# Side-chain changes in a minibinder for Xenopus natural cytotoxicity triggering receptor 3

The surface this binder covers on Xenopus natural cytotoxicity triggering receptor 3 has a tryptophan on a beta strand, with an alanine and a proline nearby. It also takes in several lysines, an arginine, and a polar loop of glycine, glutamine and glutamate. The binder has 64 residues, arranged as two helices joined by a loop. All structures and binding effects described here are computed, and none has been measured.

Target sequence: MKWSELLLILAAVRGSLSQNIEVSQIPEVNAIEGSTANLECSYNLSNLDLPAGWYKWYRHVLQGTNIFKSDDFKDRITKESRKDFLKKRSASIQLHRVTVTDTGMYFCEVEFSGQEQIKGHGKGTFLYVTVKPPSDQLTSSGA

Starting binder: SLLKTLIALQKILDLIRLLRRYRKFLSMKSDFEGEEFKEIAGEFQKKIKKEAKEVVKEVKKALQ

Modelled complex:
Amino acid sequence: MKWSELLLILAAVRGSLSQNIEVSQIPEVNAIEGSTANLECSYNLSNLDLPAGWYKWYRHVLQGTNIFKSDDFKDRITKESRKDFLKKRSASIQLHRVTVTDTGMYFCEVEFSGQEQIKGHGKGTFLYVTVKPPSDQLTSSGA
Amino acid sequence: SLLKTLIALQKILDLIRLLRRYRKFLSMKSDFEGEEFKEIAGEFQKKIKKEAKEVVKEVKKALQ
Repeated sequence: MKWSELLLILAAVRGSLSQNIEVSQIPEVNAIEGSTANLECSYNLSNLDLPAGWYKWYRHVLQGTNIFKSDDFKDRITKESRKDFLKKRSASIQLHRVTVTDTGMYFCEVEFSGQEQIKGHGKGTFLYVTVKPPSDQLTSSGA
Repeated sequence: SLLKTLIALQKILDLIRLLRRYRKFLSMKSDFEGEEFKEIAGEFQKKIKKEAKEVVKEVKKALQ
């Protein structure tokens, strides 16, 4: 009898803590040098009663360069607002004033914290930055 | 009862885990902008308060 009660309690606790996070990224983004690249990321959770959450973006590999803290990136990023992160389930960012050297893989990671850690990542977005074409002012201004 | 005591203990353990995760989040201060860090800290604190109230409730039940 005591063992069956203990097993029922343990099973109920384990069942309520079992959950997954799915993180989705678009596979490729193309941008022209100097423009803004939209790096889209969304997530879905099976349990919405979560205490706190946050997201990070990495360049090249998961847990590599956290671009929110990188001197190369931090001043060029617009992050999704916390309201939209929590309500719209969006962890998207804008990377402004892109250069050709920004070309590469970017991973979105979403983490929520409670009794257990819930963490997931997208499959990655390849950002392809092309050089700016010859000046359109020369062609468009009637030169 | 034994069942009520075990439920209360599980809630206490859950709160301890939540406090450990909050402590870990605080050590990550450099990963966030100051305003964002404060917002997330507030979300943790709100949850901690809620879970602490649940602990008190379950302990009272276990002591009946």

At the start, binder residues Phe25, Met28, Phe32, Ile40 and Phe44 gather around target Trp54. The binder's Asp31, Glu36 and Glu43 form salt bridges with target Lys56, Lys79 and Arg82, respectively, while its first helix runs past target Gly114 and Gln115. Each trial mutates the template, meaning the best design so far, and is compared with it.

Trial 1. Together, p.Leu2Lys and p.Phe32Leu are expected to hurt binding greatly. In the template, binder Leu2 has no lasting contact with the target, while Phe32 in the binder's loop rests against target Trp54. The variant cannot be placed reliably on the target. Losing the aromatic ring is a plausible cause, though the two mutations are not separated.

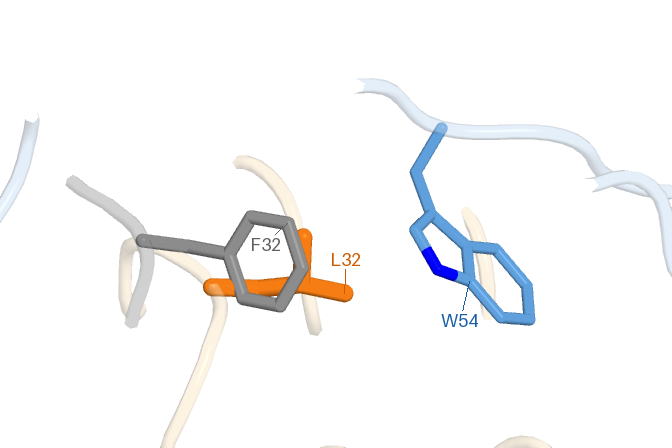
The p.Phe32Leu site beside target Trp54, with the old side chain in gray, the new one in orange and the target in blue. In every panel, a dashed line is a polar contact in that particular model; the text follows the consensus of the predictions, so the two can differ.

Trial 2. The mutation p.Leu3Tyr is expected to make little difference. Neither side chain engages the target consistently from this spot near the start of the first helix, and the template keeps its leucine.

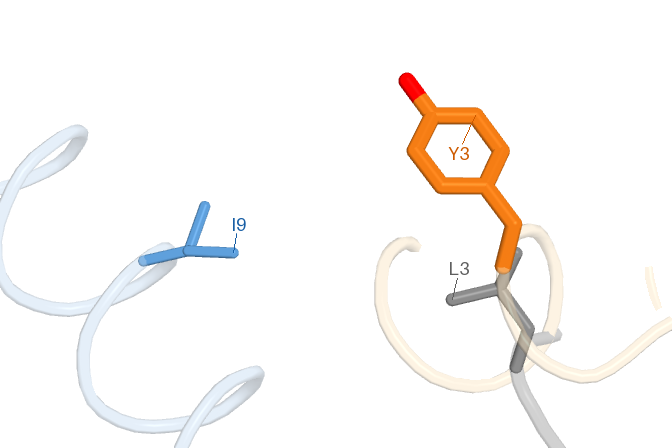
A close-up of p.Leu3Tyr with target Ile9.

Trial 3. Pairing p.Arg17Lys with p.Glu43Asp is expected to help. Binder residue 17 only grazes the target's polar loop, before and after. On the second helix, Asp43 keeps the salt bridge to target Arg82 with a side chain one carbon shorter, while binder Phe44 loses contact with target Trp54. A shorter acid may be easier to hold in place, but the contacts do not clearly explain the gain. Both mutations enter the template.

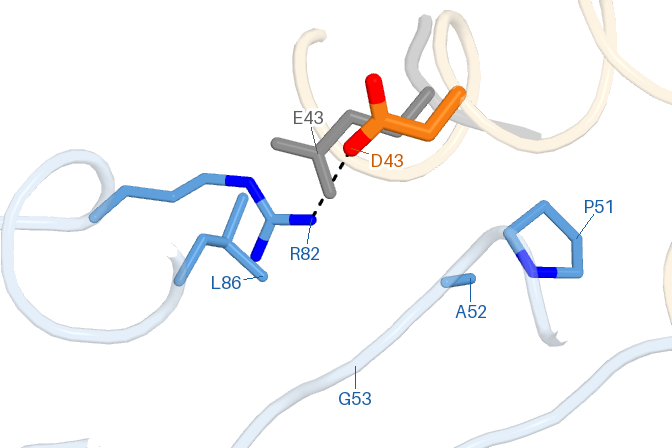
The p.Glu43Asp site among target Pro51, Ala52, Gly53, Arg82 and Leu86.

Trial 4. On its own, p.Lys47Ala is expected to help. Alanine lies against target Pro51 just as lysine does. Elsewhere, binder Asp31 now presses against target Lys56, and binder Phe44 regains target Trp54. A small methyl group beside the proline may let the second helix settle more comfortably. Ala47 is carried forward.

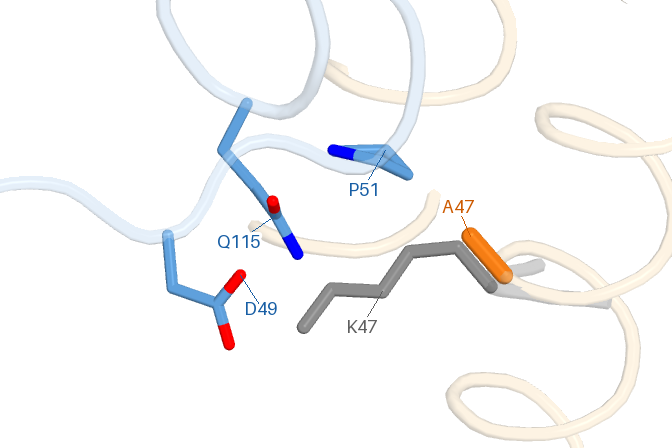
A view of p.Lys47Ala with target Asp49, Pro51 and Gln115.

Trial 5. The combination of p.Glu33Arg and p.Glu51Gln is expected to hurt. Binder loop residue 33 trades a faint contact with target Lys69 for one with target Lys74, and binder residue 51 still just brushes target Gln115. Turning an acid into a base near these lysines could cause repulsion, although such slight contacts are thin evidence. Neither mutation is kept.

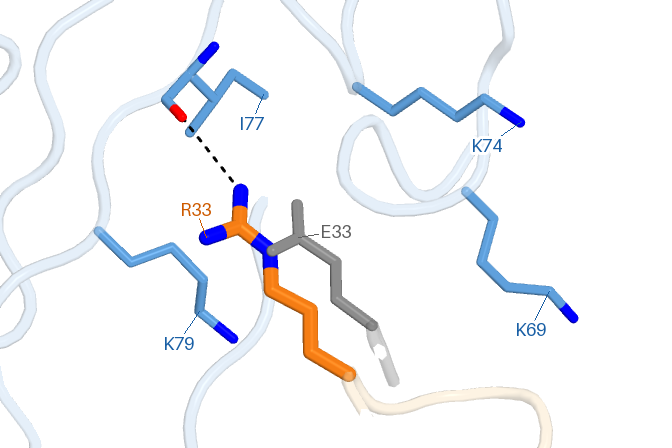
The p.Glu33Arg site with target Lys69, Lys74, Ile77 and Lys79.

Trial 6. The single mutation p.Phe32Val is expected to hurt badly. Binder Phe32 leans on target Trp54 and makes a backbone hydrogen bond to target Lys69, and valine holds neither contact. Its short, branched side chain probably cannot reach the tryptophan and may also reshape the loop. With nothing else changed, the loss belongs to this position, and Phe32 stays.

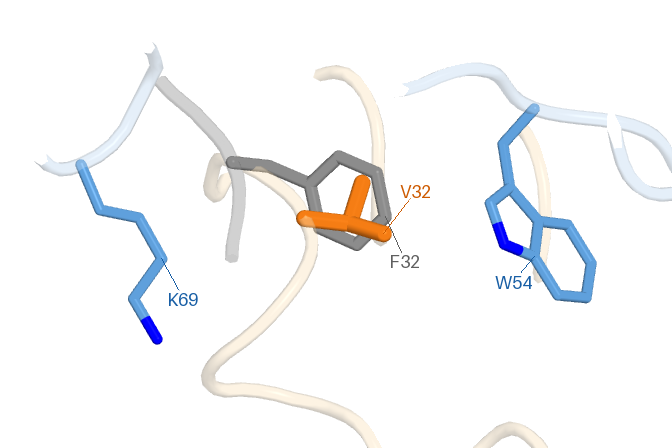
A close-up of p.Phe32Val with target Trp54 and Lys69.

Trial 7. Made together, p.Leu18Asn, p.Phe32Leu and p.Glu51Asn are expected to hurt severely. In the template, binder Leu18 covers target Gly114, Phe32 meets target Trp54, and Glu51 skims target Gln115. No dependable binding arrangement emerges for the variant. The blame cannot be divided, but the result fits trials 1 and 6, which also remove the Phe32 ring.

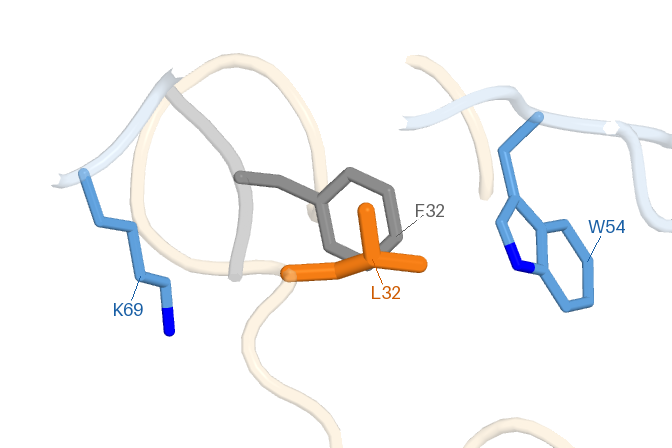
The p.Phe32Leu site with target Trp54 and Lys69.

Trial 8. Combining p.Glu39Lys with p.Asp43Glu is expected to hurt. Binder residue 39 still lies along target Arg82, but now sets a positive charge beside another. Binder Glu43 retains the salt bridge to that arginine but lacks the contact Asp43 makes with target Ala52 in the current template. Either change could contribute, and both are left behind.

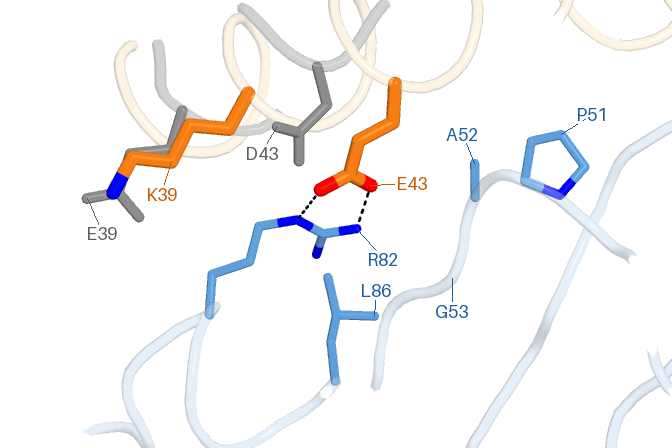
The mutations p.Asp43Glu and p.Glu39Lys with target Pro51, Ala52, Gly53, Arg82 and Leu86.

Trial 9. The pair p.Glu39Arg and p.Ala47Leu is expected to hurt a great deal. Binder residue 39 stays against target Arg82, again bringing like charges together. Where binder Ala47 sits snugly on target Pro51, leucine only grazes Pro51, Ser113 and Gly114. Binder Arg21 gains hydrogen bonds to the target backbone at Gly114 and Gln115, plus contact with Glu116, but these do not compensate. Repulsion at 39 and excess bulk at 47 are both reasonable suspects.

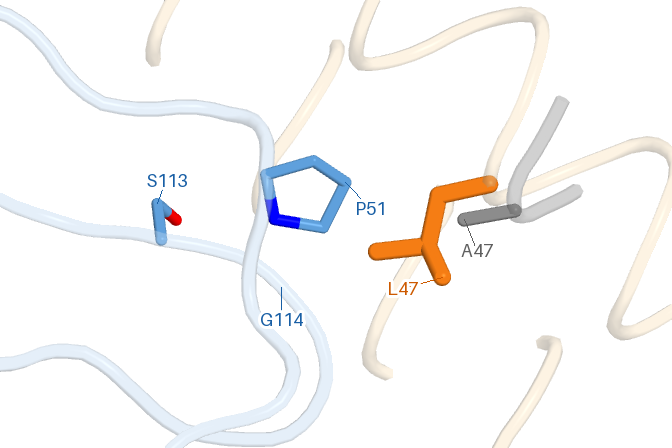
A view of p.Ala47Leu with target Pro51, Ser113 and Gly114.

Trial 10. With p.Glu51Thr, binding is expected to stay about the same. Threonine, like glutamate, makes only glancing contact with target Gln115, which suggests that the charge here matters little. The template is unchanged.

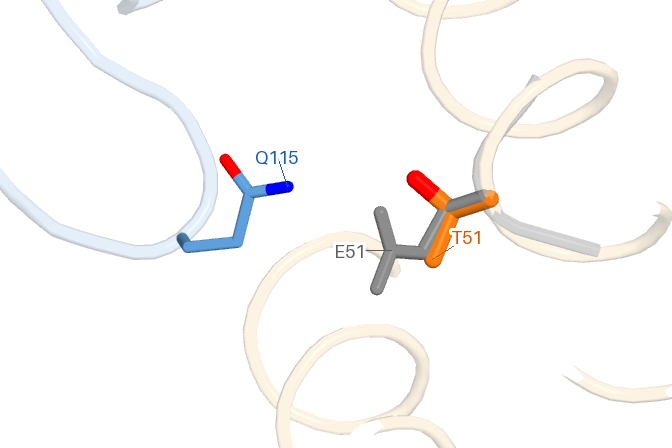
The p.Glu51Thr site near target Gln115, with the old binder laid onto the new pose.

Trial 11. The set p.Asp31Phe, p.Glu36Asp and p.Phe44Asp is expected to hurt greatly. It removes the acid paired with target Lys56, shortens the one paired with target Lys79, and puts a charge in place of the ring that covers target Ala52, Trp54 and Ser113. The variant's position on the target is too uncertain to read new contacts. Burying an acid at binder position 44 is probably costly, but any of these mutations could share the blame.

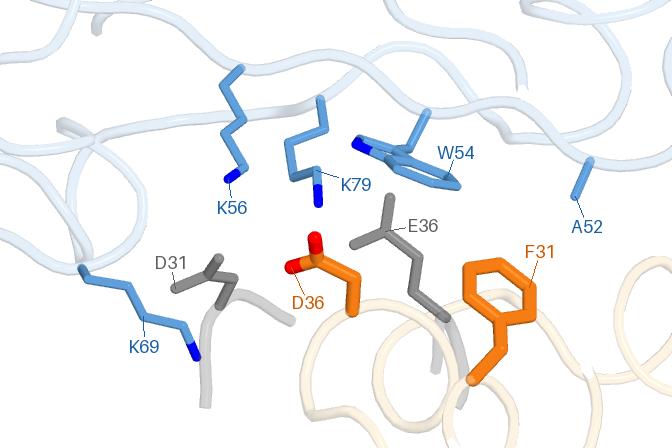
The mutations p.Asp31Phe and p.Glu36Asp with target Ala52, Trp54, Lys56, Lys69 and Lys79, with the variant laid onto the earlier design's pose.

Trial 12. Enlarging a ring with p.Phe25Trp is expected to hurt. Both side chains reach target Trp54 from the first helix, so the contacts alone do not explain the drop. The larger indole may fit less well among the binder residues around that tryptophan. Phe25 is retained.

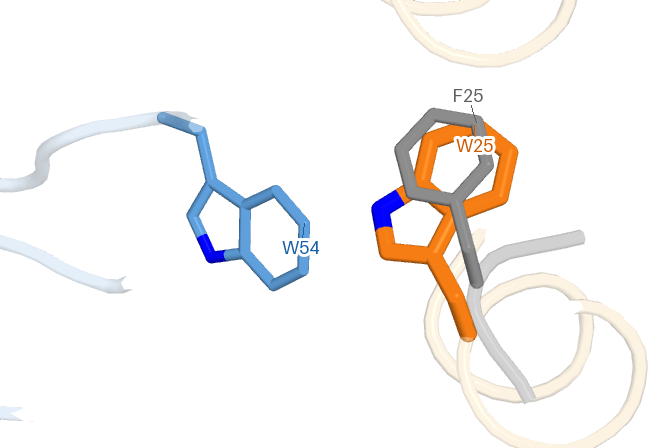
A close-up of p.Phe25Trp with target Trp54.

Trial 13. The mutation p.Glu51Asp is expected to neither help nor hurt appreciably. Aspartate turns a marginal contact with target Gln115 into a hydrogen bond. Such a bond may add little at the edge of an interface, where water can serve both partners. The template keeps Glu51.

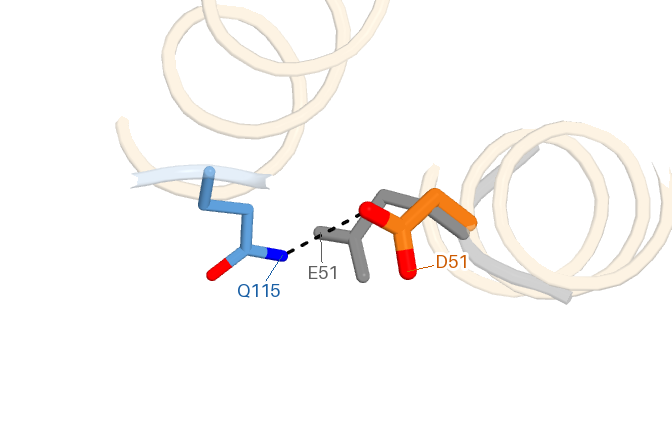
The p.Glu51Asp site near target Gln115, with the old binder overlaid on the new pose.

Trial 14. Taken together, p.Asp14His, p.Leu18Gln and p.Lys24Thr are expected to hurt severely. Binder His14 and Gln18 gain hydrogen bonds to the target backbone at Gln115 and Gly114, respectively, and binder Asp31 and Asp43 pick up contacts with target Lys69 and Pro51. However, binder residue 24 loses its light touch on target Gln117, and binder Arg21 comes away from target Gly114. The contacts do not readily explain so large a drop. Position 18 may prefer a nonpolar side chain, which would also fit trial 7, but it is never changed alone.

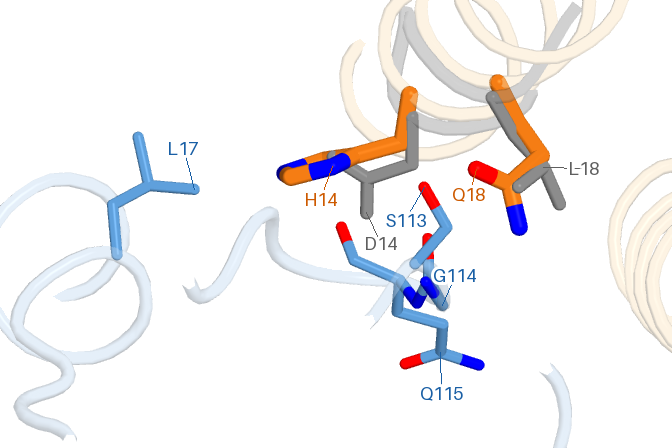
The mutations p.Leu18Gln and p.Asp14His with target Leu17, Ser113, Gly114 and Gln115, with the old binder laid onto the new pose.

Trial 15. The trio p.Asp14Asn, p.Arg21Asn and p.Lys60Glu is expected to help. Binder Asn14 sits more closely against target Gln115 than aspartate does. Binder Asn21 gives up arginine's packing against target Gly114 and Gln117 and forms a hydrogen bond to the Gly114 backbone, while binder Lys24 now settles against Gln117. Binder residue 60 has no stable target contact in either form. Compact, neutral amides may suit this loop, though no single mutation can take the credit. All three join the template.

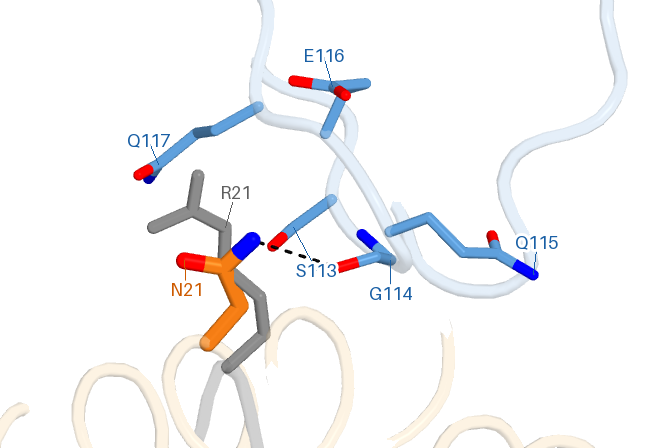
The p.Arg21Asn site with target Ser113, Gly114, Gln115, Glu116 and Gln117.

Trial 16. For p.Ser30Thr, the expected effect is close to neutral. At the end of the binder's first helix, serine and threonine both just skim target Lys69, so the extra methyl group seems to find nothing to hold. Ser30 stays.

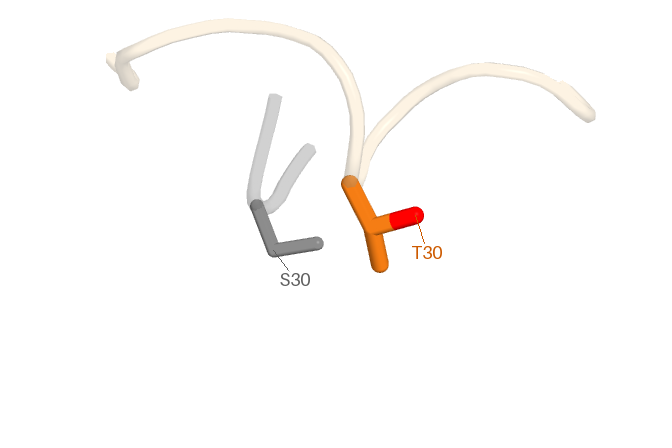
A close-up of p.Ser30Thr, with no target residue near enough to be drawn.

Trial 17. At the same position, p.Ser30Asp is expected to leave binding much as it is. A faint contact with target Lys69 becomes a backbone hydrogen bond, but the new acid forms no salt bridge. The mutation is not kept.

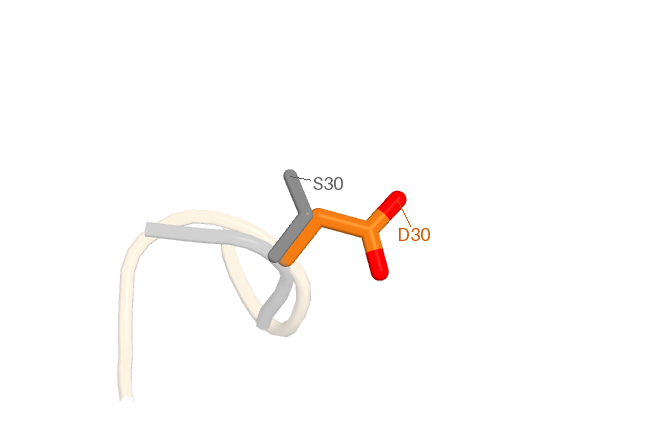
A close-up of p.Ser30Asp, with no target residue within drawing range.

The best design overall is the template from trial 15, which is predicted to bind far better than the starting binder. It carries p.Asp14Asn, p.Arg17Lys, p.Arg21Asn, p.Glu43Asp, p.Lys47Ala and p.Lys60Glu. Its interface is modelled with confidence, and includes a salt bridge from binder Lys17 to target Glu116 and a hydrogen bond from binder Lys24 to target Gln117.

Final binder: SLLKTLIALQKILNLIKLLRNYRKFLSMKSDFEGEEFKEIAGDFQKAIKKEAKEVVKEVEKALQ

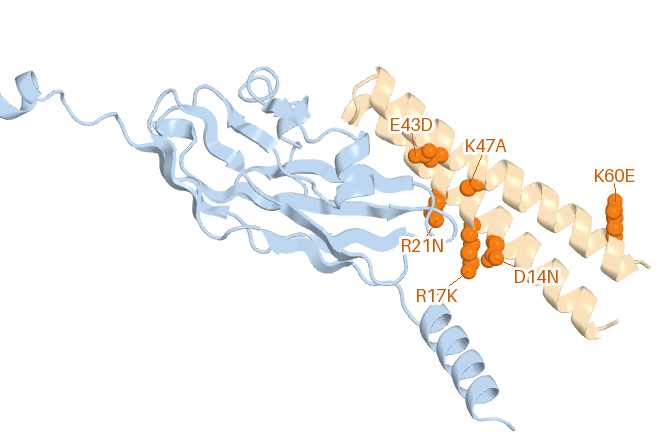
The whole final complex, with the target in pale blue, the binder in pale orange and the side chains that differ from the start as orange spheres.

For this target, the predictions favor a nonpolar cradle around Trp54, built from binder Phe25, Met28, Phe32, Ile40 and Phe44. The clearest evidence is for phenylalanine at 32, where every variant lacking it fares far worse, and at 25, where it outperforms tryptophan. Beside target Pro51, they favor a small residue such as alanine at binder position 47.

Around that core, the favored design faces target Lys56, Lys79 and Arg82 with acids: binder Asp31, Glu36, Glu39 and Asp43. Along target Gly114 to Gln117, it offers asparagines at 14 and 21, leucine at 18, and lysines at 17 and 24. These preferences rest on grouped mutations and are less certain. Binder positions 3, 30 and 51 tolerate the single mutations tried.

The predictions argue against removing the aromatic rings around target Trp54 and, more tentatively, against positive charge at binder positions 33 and 39, bulk at 47, or a polar side chain at 18. They favor preserving the nonpolar fit and matching the target's charges over simply adding hydrogen bonds at the rim.